# Fitting a minibinder to a DUF222 surface

How does a small protein grip a surface where leucines and a phenylalanine lie among aspartates and glutamines? Nonpolar side chains benefit from being covered, while polar groups need new partners if they give up their water. This is the problem posed by a largely helical site on a DUF222 domain-containing protein from Mycobacteriaceae.

The target sequence, possibly one domain of that protein: MNEEESAVIDPTSAEALDEARTDISAARDAEAAGDAIHCHQYAQSAIDYAATTLLDPAATDREVVAARYYLREGFSLNGQADLCGVDSINTEREADSLSEEDRQWLDDYLSQRSHDTNRRHDFSHGR

The starting binder, 65 residues with three helices: SRRRMTRLAIRALRGLSETVERYPAGPGEEARRLLKELPKALIERDFAAVERVVERYQPFAAAAQ

Predicted complex (target, then binder):
């Protein structure tokens, strides 16, 4: 099984996209903590993984739209937003070509906080 | 092959970013130009344009390794 040796190094489109999402989340956390060094490291890693998805011909339309978003976000977090021609909300316009189901997937995917909100506690003032 | 081009493009993205940071002028000017072209080509998924930028970057020509 020679493919196993190659597969160890080369993520699929979906795997690379997931790494980019994780890295952007980590970069944003580092930025909020004032940790510029880790913010730049995570943003650079996110750029690499997003580019990997974009270069994969097997990437689905919704994966491509998400990867473009993370590429732009990675450059923005690195202070290099001008390099992507980041005129604003291209992600929403690119999403217009997606099916309703894929647009909903994209919204959920990019909003990792709505999927990762286990911090919502049931604690209330009613003692 | 596509896997080789992906690795070369990722290497170029990292190398160009480092060159821009290290050399704001001189080598950094060319690196900044390529770093504008490469992300645009990636976003448009213009694989031929990606290949052209990767060829102009060539790590051995820049790093002499």
């Amino acid at each position: 099984m020679n493919e196993e040796e190659s597969a160890v190094i080369d993520p699929t489109s979906a795997e690379a996209l997931d790494e980019a999402r994780t890295d952007i989340s980590a970069a944003r956390d580092a930025e909020a903590a004032g940790d510029a060094i880790h913010c730049h490291q995570y943003a650079q890693s996110a750029i690499d993984y997003a580019a990997t998805t974009l270069l994969d011909p097997a990437a689905t339309d919704r994966e491509v739209v998400a990867a473009r978003y993370y590429l732009r976000e990675g450059f923005s977090l690195n202070g290099q937003a001008d390099l992507c021609g980041v005129d604003s909300i291209n992600t929403e316009r690119e999403a217009d070509s997606l099916s309703e189901e894929d647009r909903q997937w994209l919204d959920d995917y990019l909003s990792q906080r709505s999927h990762d909100t286990n911090r919502r506690h049931d604690f209330s003032h009613g003692r | 092959s596509r896997r080789r081009m992906t690795r070369l493009a990722i290497r170029a993205l990292r190398g160009l970013s480092e060159t821009v940071e290290r050399y704001p002028a001189g080598p950094g000017e060319e690196a900044r130009r390529l770093l504008k072209e490469l992300p645009k080509a990636l976003i448009e998924r213009d694989f031929a344009a990606v290949e052209r930028v990767v060829e102009r970057y060539q790590p051995f020509a820049a790093a002499a390794q």

All structures and binding effects here come from computation, and none has been measured. Each candidate is made from, and compared with, the best design so far, called the reference. Residues belong to the binder unless marked as the target's.

## Helix 1 beside target D48

Problem: True or false: R14M and S17R together strengthen binding.

Solution: True, predicted binding improves, and both swaps enter the reference. R14 forms a salt bridge with target D48, which M14 only grazes. Meanwhile S17, which scarcely reaches target Q44 and Q80, becomes an arginine that lies against target Q44 and takes over the bridge. The charge may be better placed one turn along the helix, though this candidate cannot separate the two swaps.

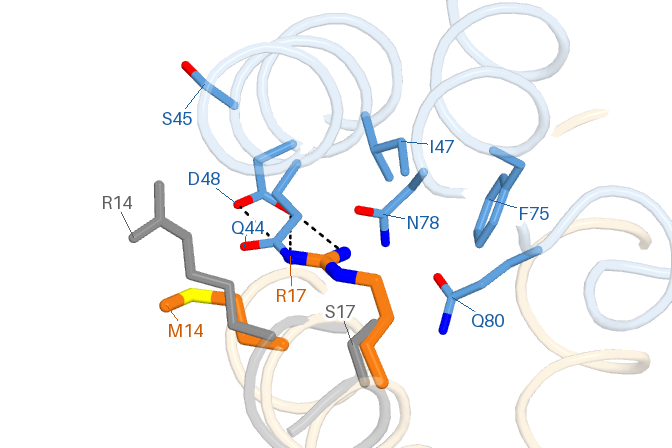
S17R and R14M near target Q44 and D48, with old side chains gray, new ones orange and target residues blue. The close-ups each come from a single predicted structure, whose polar contacts are dashed; the text goes by what most predictions agree on, which may be fewer bonds.

## Around target L55 and L83

Problem: Do E44Y in helix 2 and V50L in helix 3 do anything to binding at all?

Solution: Yes, they weaken it greatly in the prediction. E44 only brushes target R68, whereas Y44 hydrogen-bonds to target D87. L50 meets target L55 as valine does, but R45 loses its packing against target L54. That disturbance may outweigh the new bond; neither swap can be blamed alone.

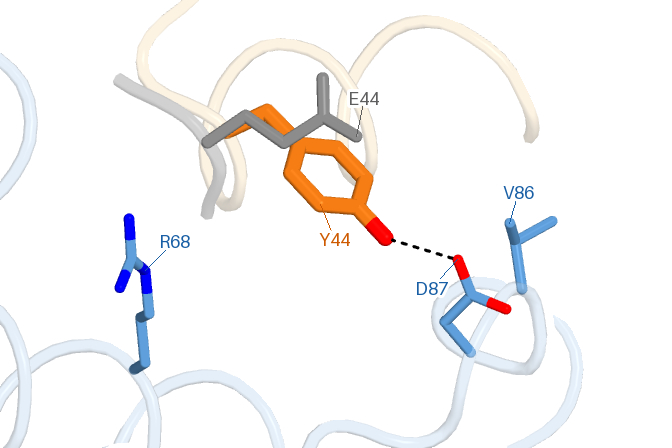
E44Y beside target R68, V86 and D87.

Problem: V20W, in helix 1, would impair recognition of the target. True?

Solution: True, recognition is predicted to suffer. V20 has no lasting target contact, and tryptophan reaches target L83, but I10 loses touch with target A51. The bulky ring may gain its contact by shifting the rest of the helix.

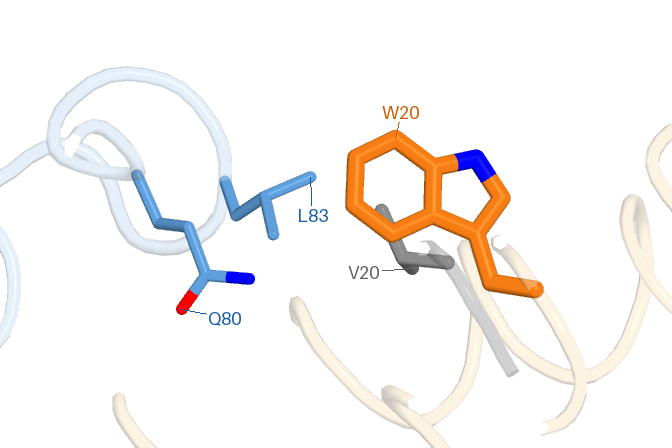
V20W with target Q80 and L83.

Problem: Would a candidate carrying R45E, in the loop after helix 2, outcompete the reference?

Solution: No, it is expected to lose by a wide margin. R45 hydrogen-bonds to the backbone of target L54 and D56 and rests against target L54 and V64. Glutamate cannot donate such bonds to backbone carbonyls, which is a likely cause. The candidate cannot be placed reliably on the target, so its own contacts are unknown.

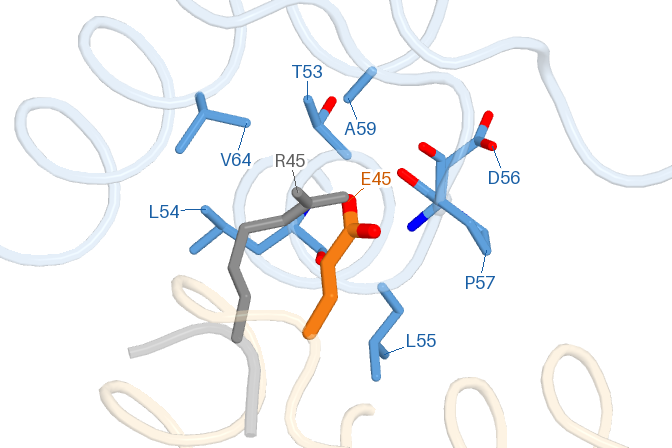
R45E laid onto the reference's pose, near target L54, D56 and V64.

## The contact face of helix 1

Problem: Should we expect R17H to keep, gain or lose binding?

Solution: Expect it to lose a great deal. Histidine finds target F75 and hydrogen-bonds to target Q80, but gives up arginine's packing on target Q44 and its bridge to target D48. A shorter, mostly neutral ring seems a poor substitute for that charge pair.

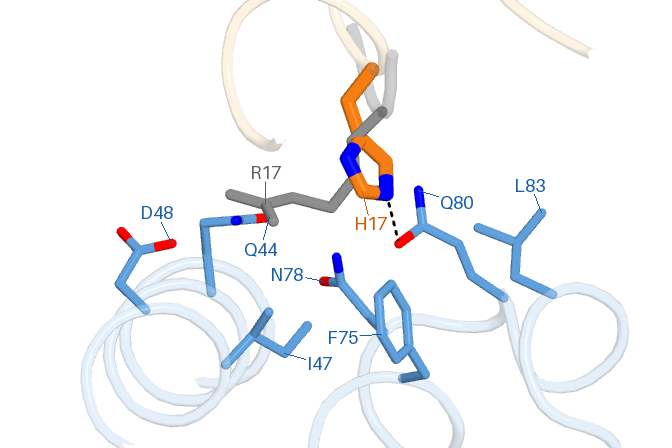
R17H among target Q44, D48, F75 and Q80.

Problem: Rank T6K plus helix 3's V50M against the reference: which binds more strongly?

Solution: The reference, by a large computed margin. Both positions lean on target L55 before and after, while I10 gains contact with target L55 and L42 with target L54. These contacts do not explain the loss, and they show that touching more of the target need not improve a design.

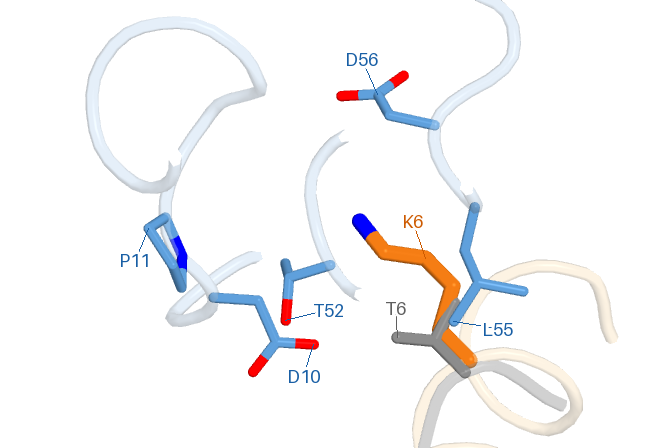
T6K near target T52, L55 and D56.

Problem: True or false: T6I alone strengthens binding.

Solution: False; modelled binding gets weaker. Isoleucine, like threonine, sits against target L55, so the contacts offer no clear cause. A greasier side chain looks attractive beside leucine, but this position may prefer threonine's smaller size or its hydroxyl.

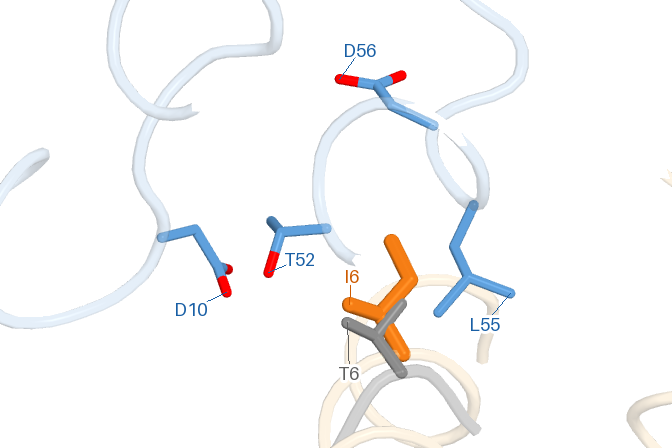
T6I beside target T52 and L55.

Problem: Does returning to serine with R17S affect binding at all?

Solution: Yes, it is predicted to weaken it. Serine hydrogen-bonds to target Q44, but the bridge to target D48 is gone. Because M14 stays, this candidate isolates the value of R17. Both histidine and serine offer a hydrogen bond and fall short, suggesting that charge and reach matter here.

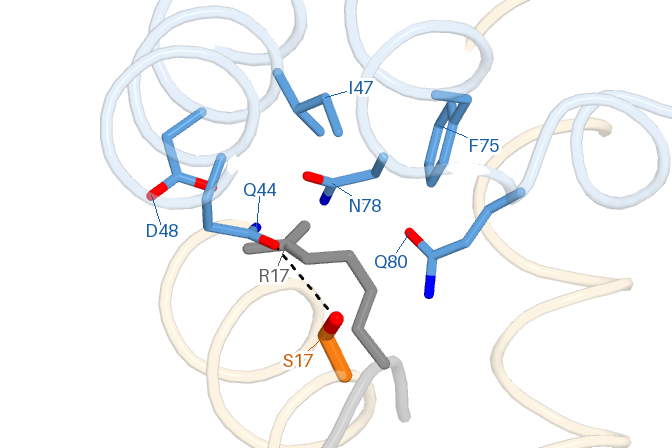
R17S with target Q44 and D48.

## The margins of the interface

Problem: P59A, in helix 3, would impair recognition. True?

Solution: Not true; predicted recognition improves, and A59 joins the reference. Neither residue makes a persistent contact with the target, so the interface gives no explanation. Proline lacks the backbone NH that a helix uses for hydrogen bonding, whereas alanine favors helices, so the swap may steady the binder's own fold.

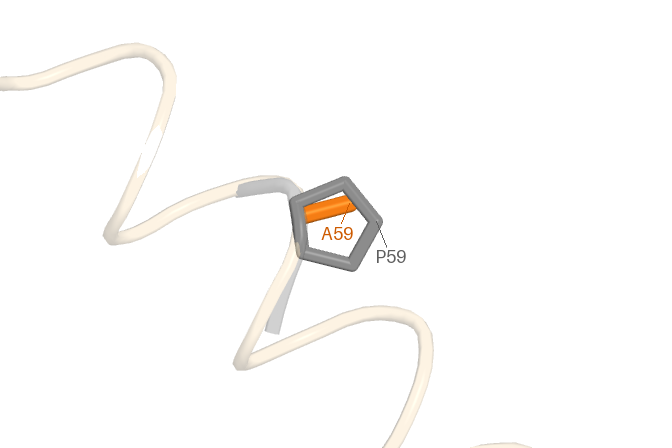
P59A, with no target residue near enough to draw.

Problem: Would V20I, in helix 1, outcompete the reference?

Solution: Plausibly not; the prediction has them evenly matched, and V20 stays. A glancing contact with target Q80 gives way to an equally faint one with target L83. This position apparently has room for a small addition, though tryptophan costs it something.

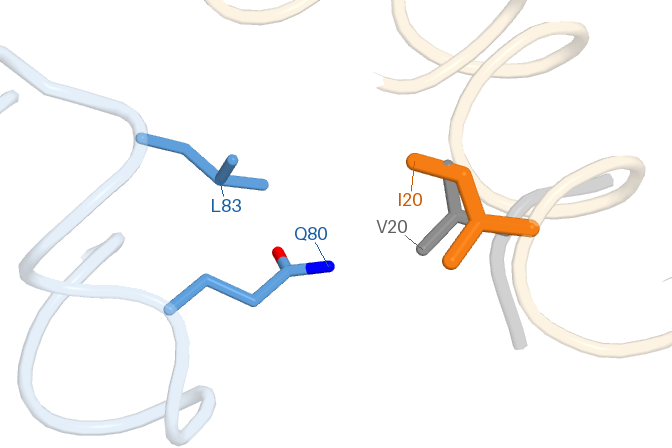
V20I near target Q80 and L83.

## The nonpolar patches at target L55 and F75

Problem: With T6F in helix 1 and K36A in helix 2, is binding likely to be kept, gained or lost?

Solution: The prediction is a loss. F6 keeps target L55 but drops threonine's contact with target T52. A36 merely skims target L83, C84 and G85, where lysine lies against that leucine. L42 also parts from target A51, and V50 from target L55. The ring may crowd its neighbors, but shortening the lysine could also contribute.

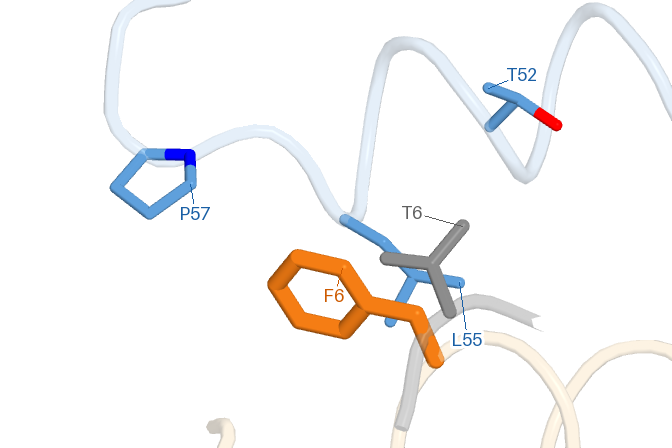
T6F with target T52, L55 and P57.

Problem: Rank P39I, in helix 2, against the reference: which binds more strongly?

Solution: The candidate is predicted to be stronger and becomes the reference. Proline meets only target F75, while isoleucine covers target F75, L83 and C84. On helix 1, A9 and I10 gain target L55 and L13 gains target I47, although T6 loses target T52. A branched hydrocarbon suits this nonpolar patch, and removing proline may also help the helices settle onto the site.

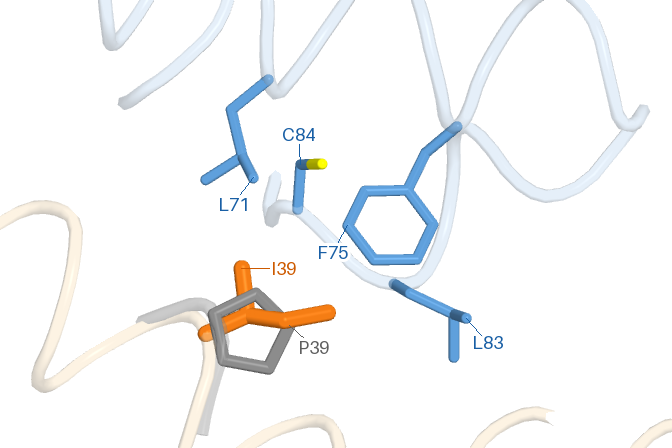
P39I among target L71, F75, L83 and C84.

## Charge pairs and their nonpolar neighbors

Problem: True or false: R32Q, in helix 2, strengthens binding.

Solution: False; computed binding is essentially unchanged, and R32 stays. Glutamine gives up the salt bridge to target D82 but still rests on target L83. The bridge seems to add little, perhaps because water serves these charges about as well as they serve each other.

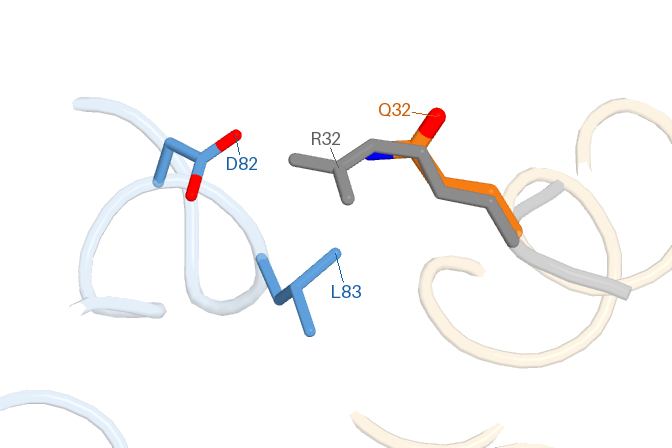
R32Q beside target D82 and L83.

Problem: Do R17S in helix 1 and I39P in helix 2 together do anything to binding?

Solution: Yes, they sharply weaken it in the model. By now R17 lies against target I47 and F75 as well as bridging to target D48; serine only grazes target Q44 and Q80. Proline keeps target F75 but releases target L83 and C84. The contacts recently gained by A9, I10 and L13 vanish, while T6 regains target T52. This agrees with the single swaps, which favor both R17 and I39.

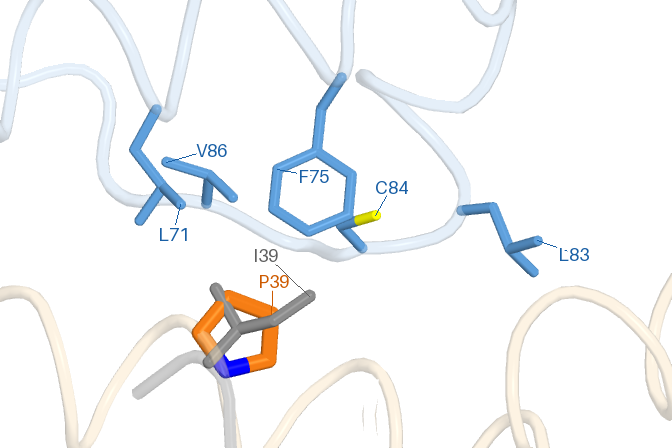
I39P near target F75, L83 and C84.

Problem: R3E, near the start of helix 1, would impair recognition. True?

Solution: Not true; predicted recognition holds steady, and the reference keeps R3. A salt bridge with target D10 is replaced by two negative charges close together, which would ordinarily be unfavorable. Target D10 lies in a loop, where mobility and water may soften attraction and repulsion alike.

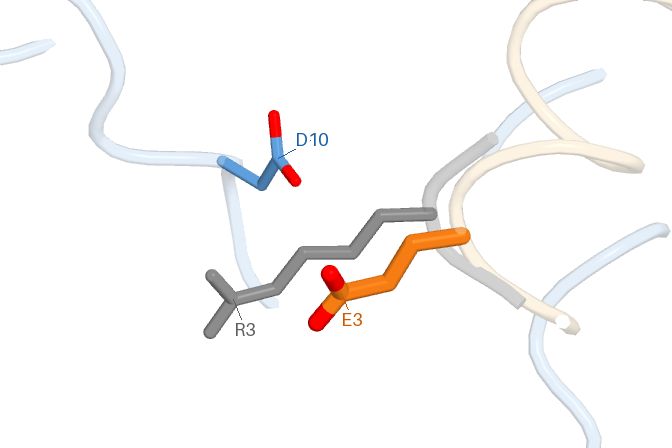
R3E next to target D10.

Problem: Would K36M in helix 2, with F47M in helix 3, outcompete the reference?

Solution: Plausibly not; they are modelled as an even match, and neither swap is kept. M36 lies against target L83 as lysine does, suggesting that lysine's hydrocarbon stem matters more than its charge. M47 retains target L55 but lacks phenylalanine's contact with target P57. Methionine seems adequate at both places, although opposing effects could cancel.

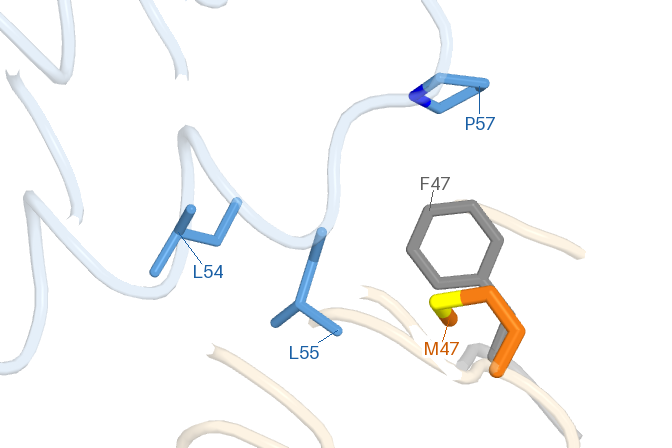
F47M with target L54, L55 and P57.

Problem: Is R32K, in helix 2, expected to keep, gain or lose binding?

Solution: It is expected to keep it, so the reference stands. Lysine preserves both the bridge to target D82 and the packing against target L83. Arginine, glutamine and lysine all reach that leucine and fare alike, so this position appears tolerant.

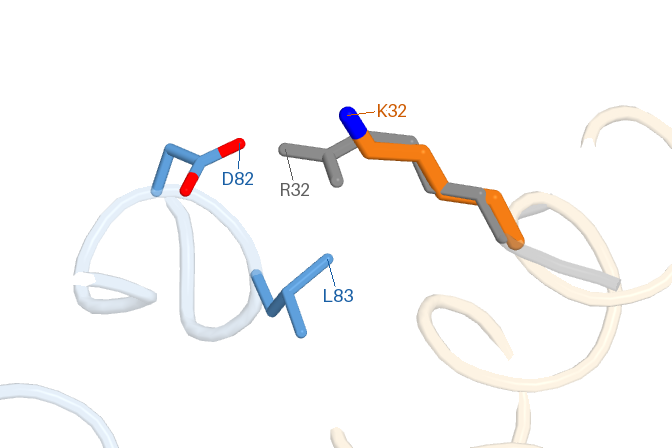
R32K near target D82 and L83.

Problem: Rank E21S, in helix 1, against the reference: which binds more strongly?

Solution: Neither; their predicted binding is equivalent, and E21 stays. Glutamate hydrogen-bonds to target H40 and Q44, while serine holds no lasting contact. Those bonds may only just repay the cost of taking their partners out of water.

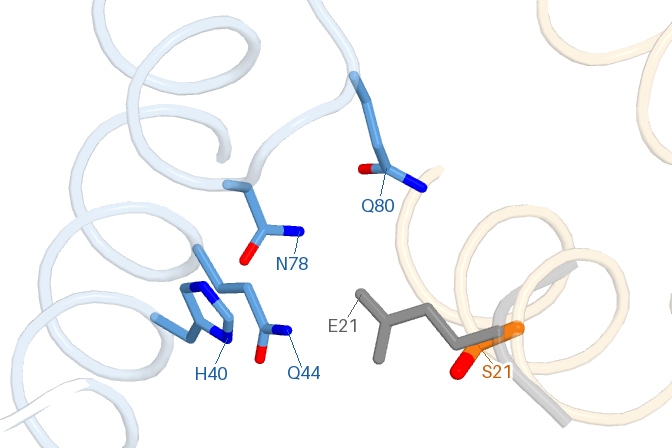
E21S with target H40 and Q44.

## The whole interface

The best design overall carries R14M, S17R, P39I and P59A. It is predicted to bind far better than the starting design, and its interface is modelled with confidence.

Its sequence: SRRRMTRLAIRALMGLRETVERYPAGPGEEARRLLKELIKALIERDFAAVERVVERYQAFAAAAQ

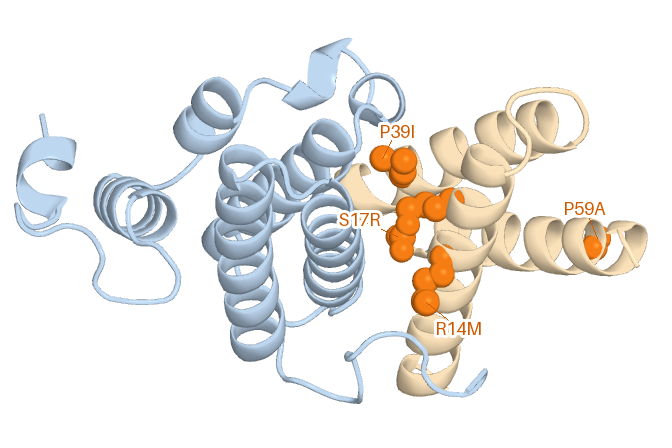
The final complex, with the target pale blue, the binder pale orange and side chains that differ from the start as orange spheres.

What, then, does this target want? The predictions favor arginine at 17, reaching target D48 while lying along target I47 and F75, and arginine at 45, bonding to the backbone of target L54 and D56. They also favor nonpolar cover: isoleucine at 39 over target F75, L83 and C84, with A9, I10, L42, F47 and V50 gathered around target L55. Away from the target, alanine is preferred to proline at 59. The polar contacts at 3, 21 and 32 appear negotiable.

The predictions argue against shortening and neutralizing R17, reversing the charge of R45, placing tryptophan at 20, or exchanging T6 for something larger. Larger residues at 50 also deserve caution, although they appear only in paired swaps.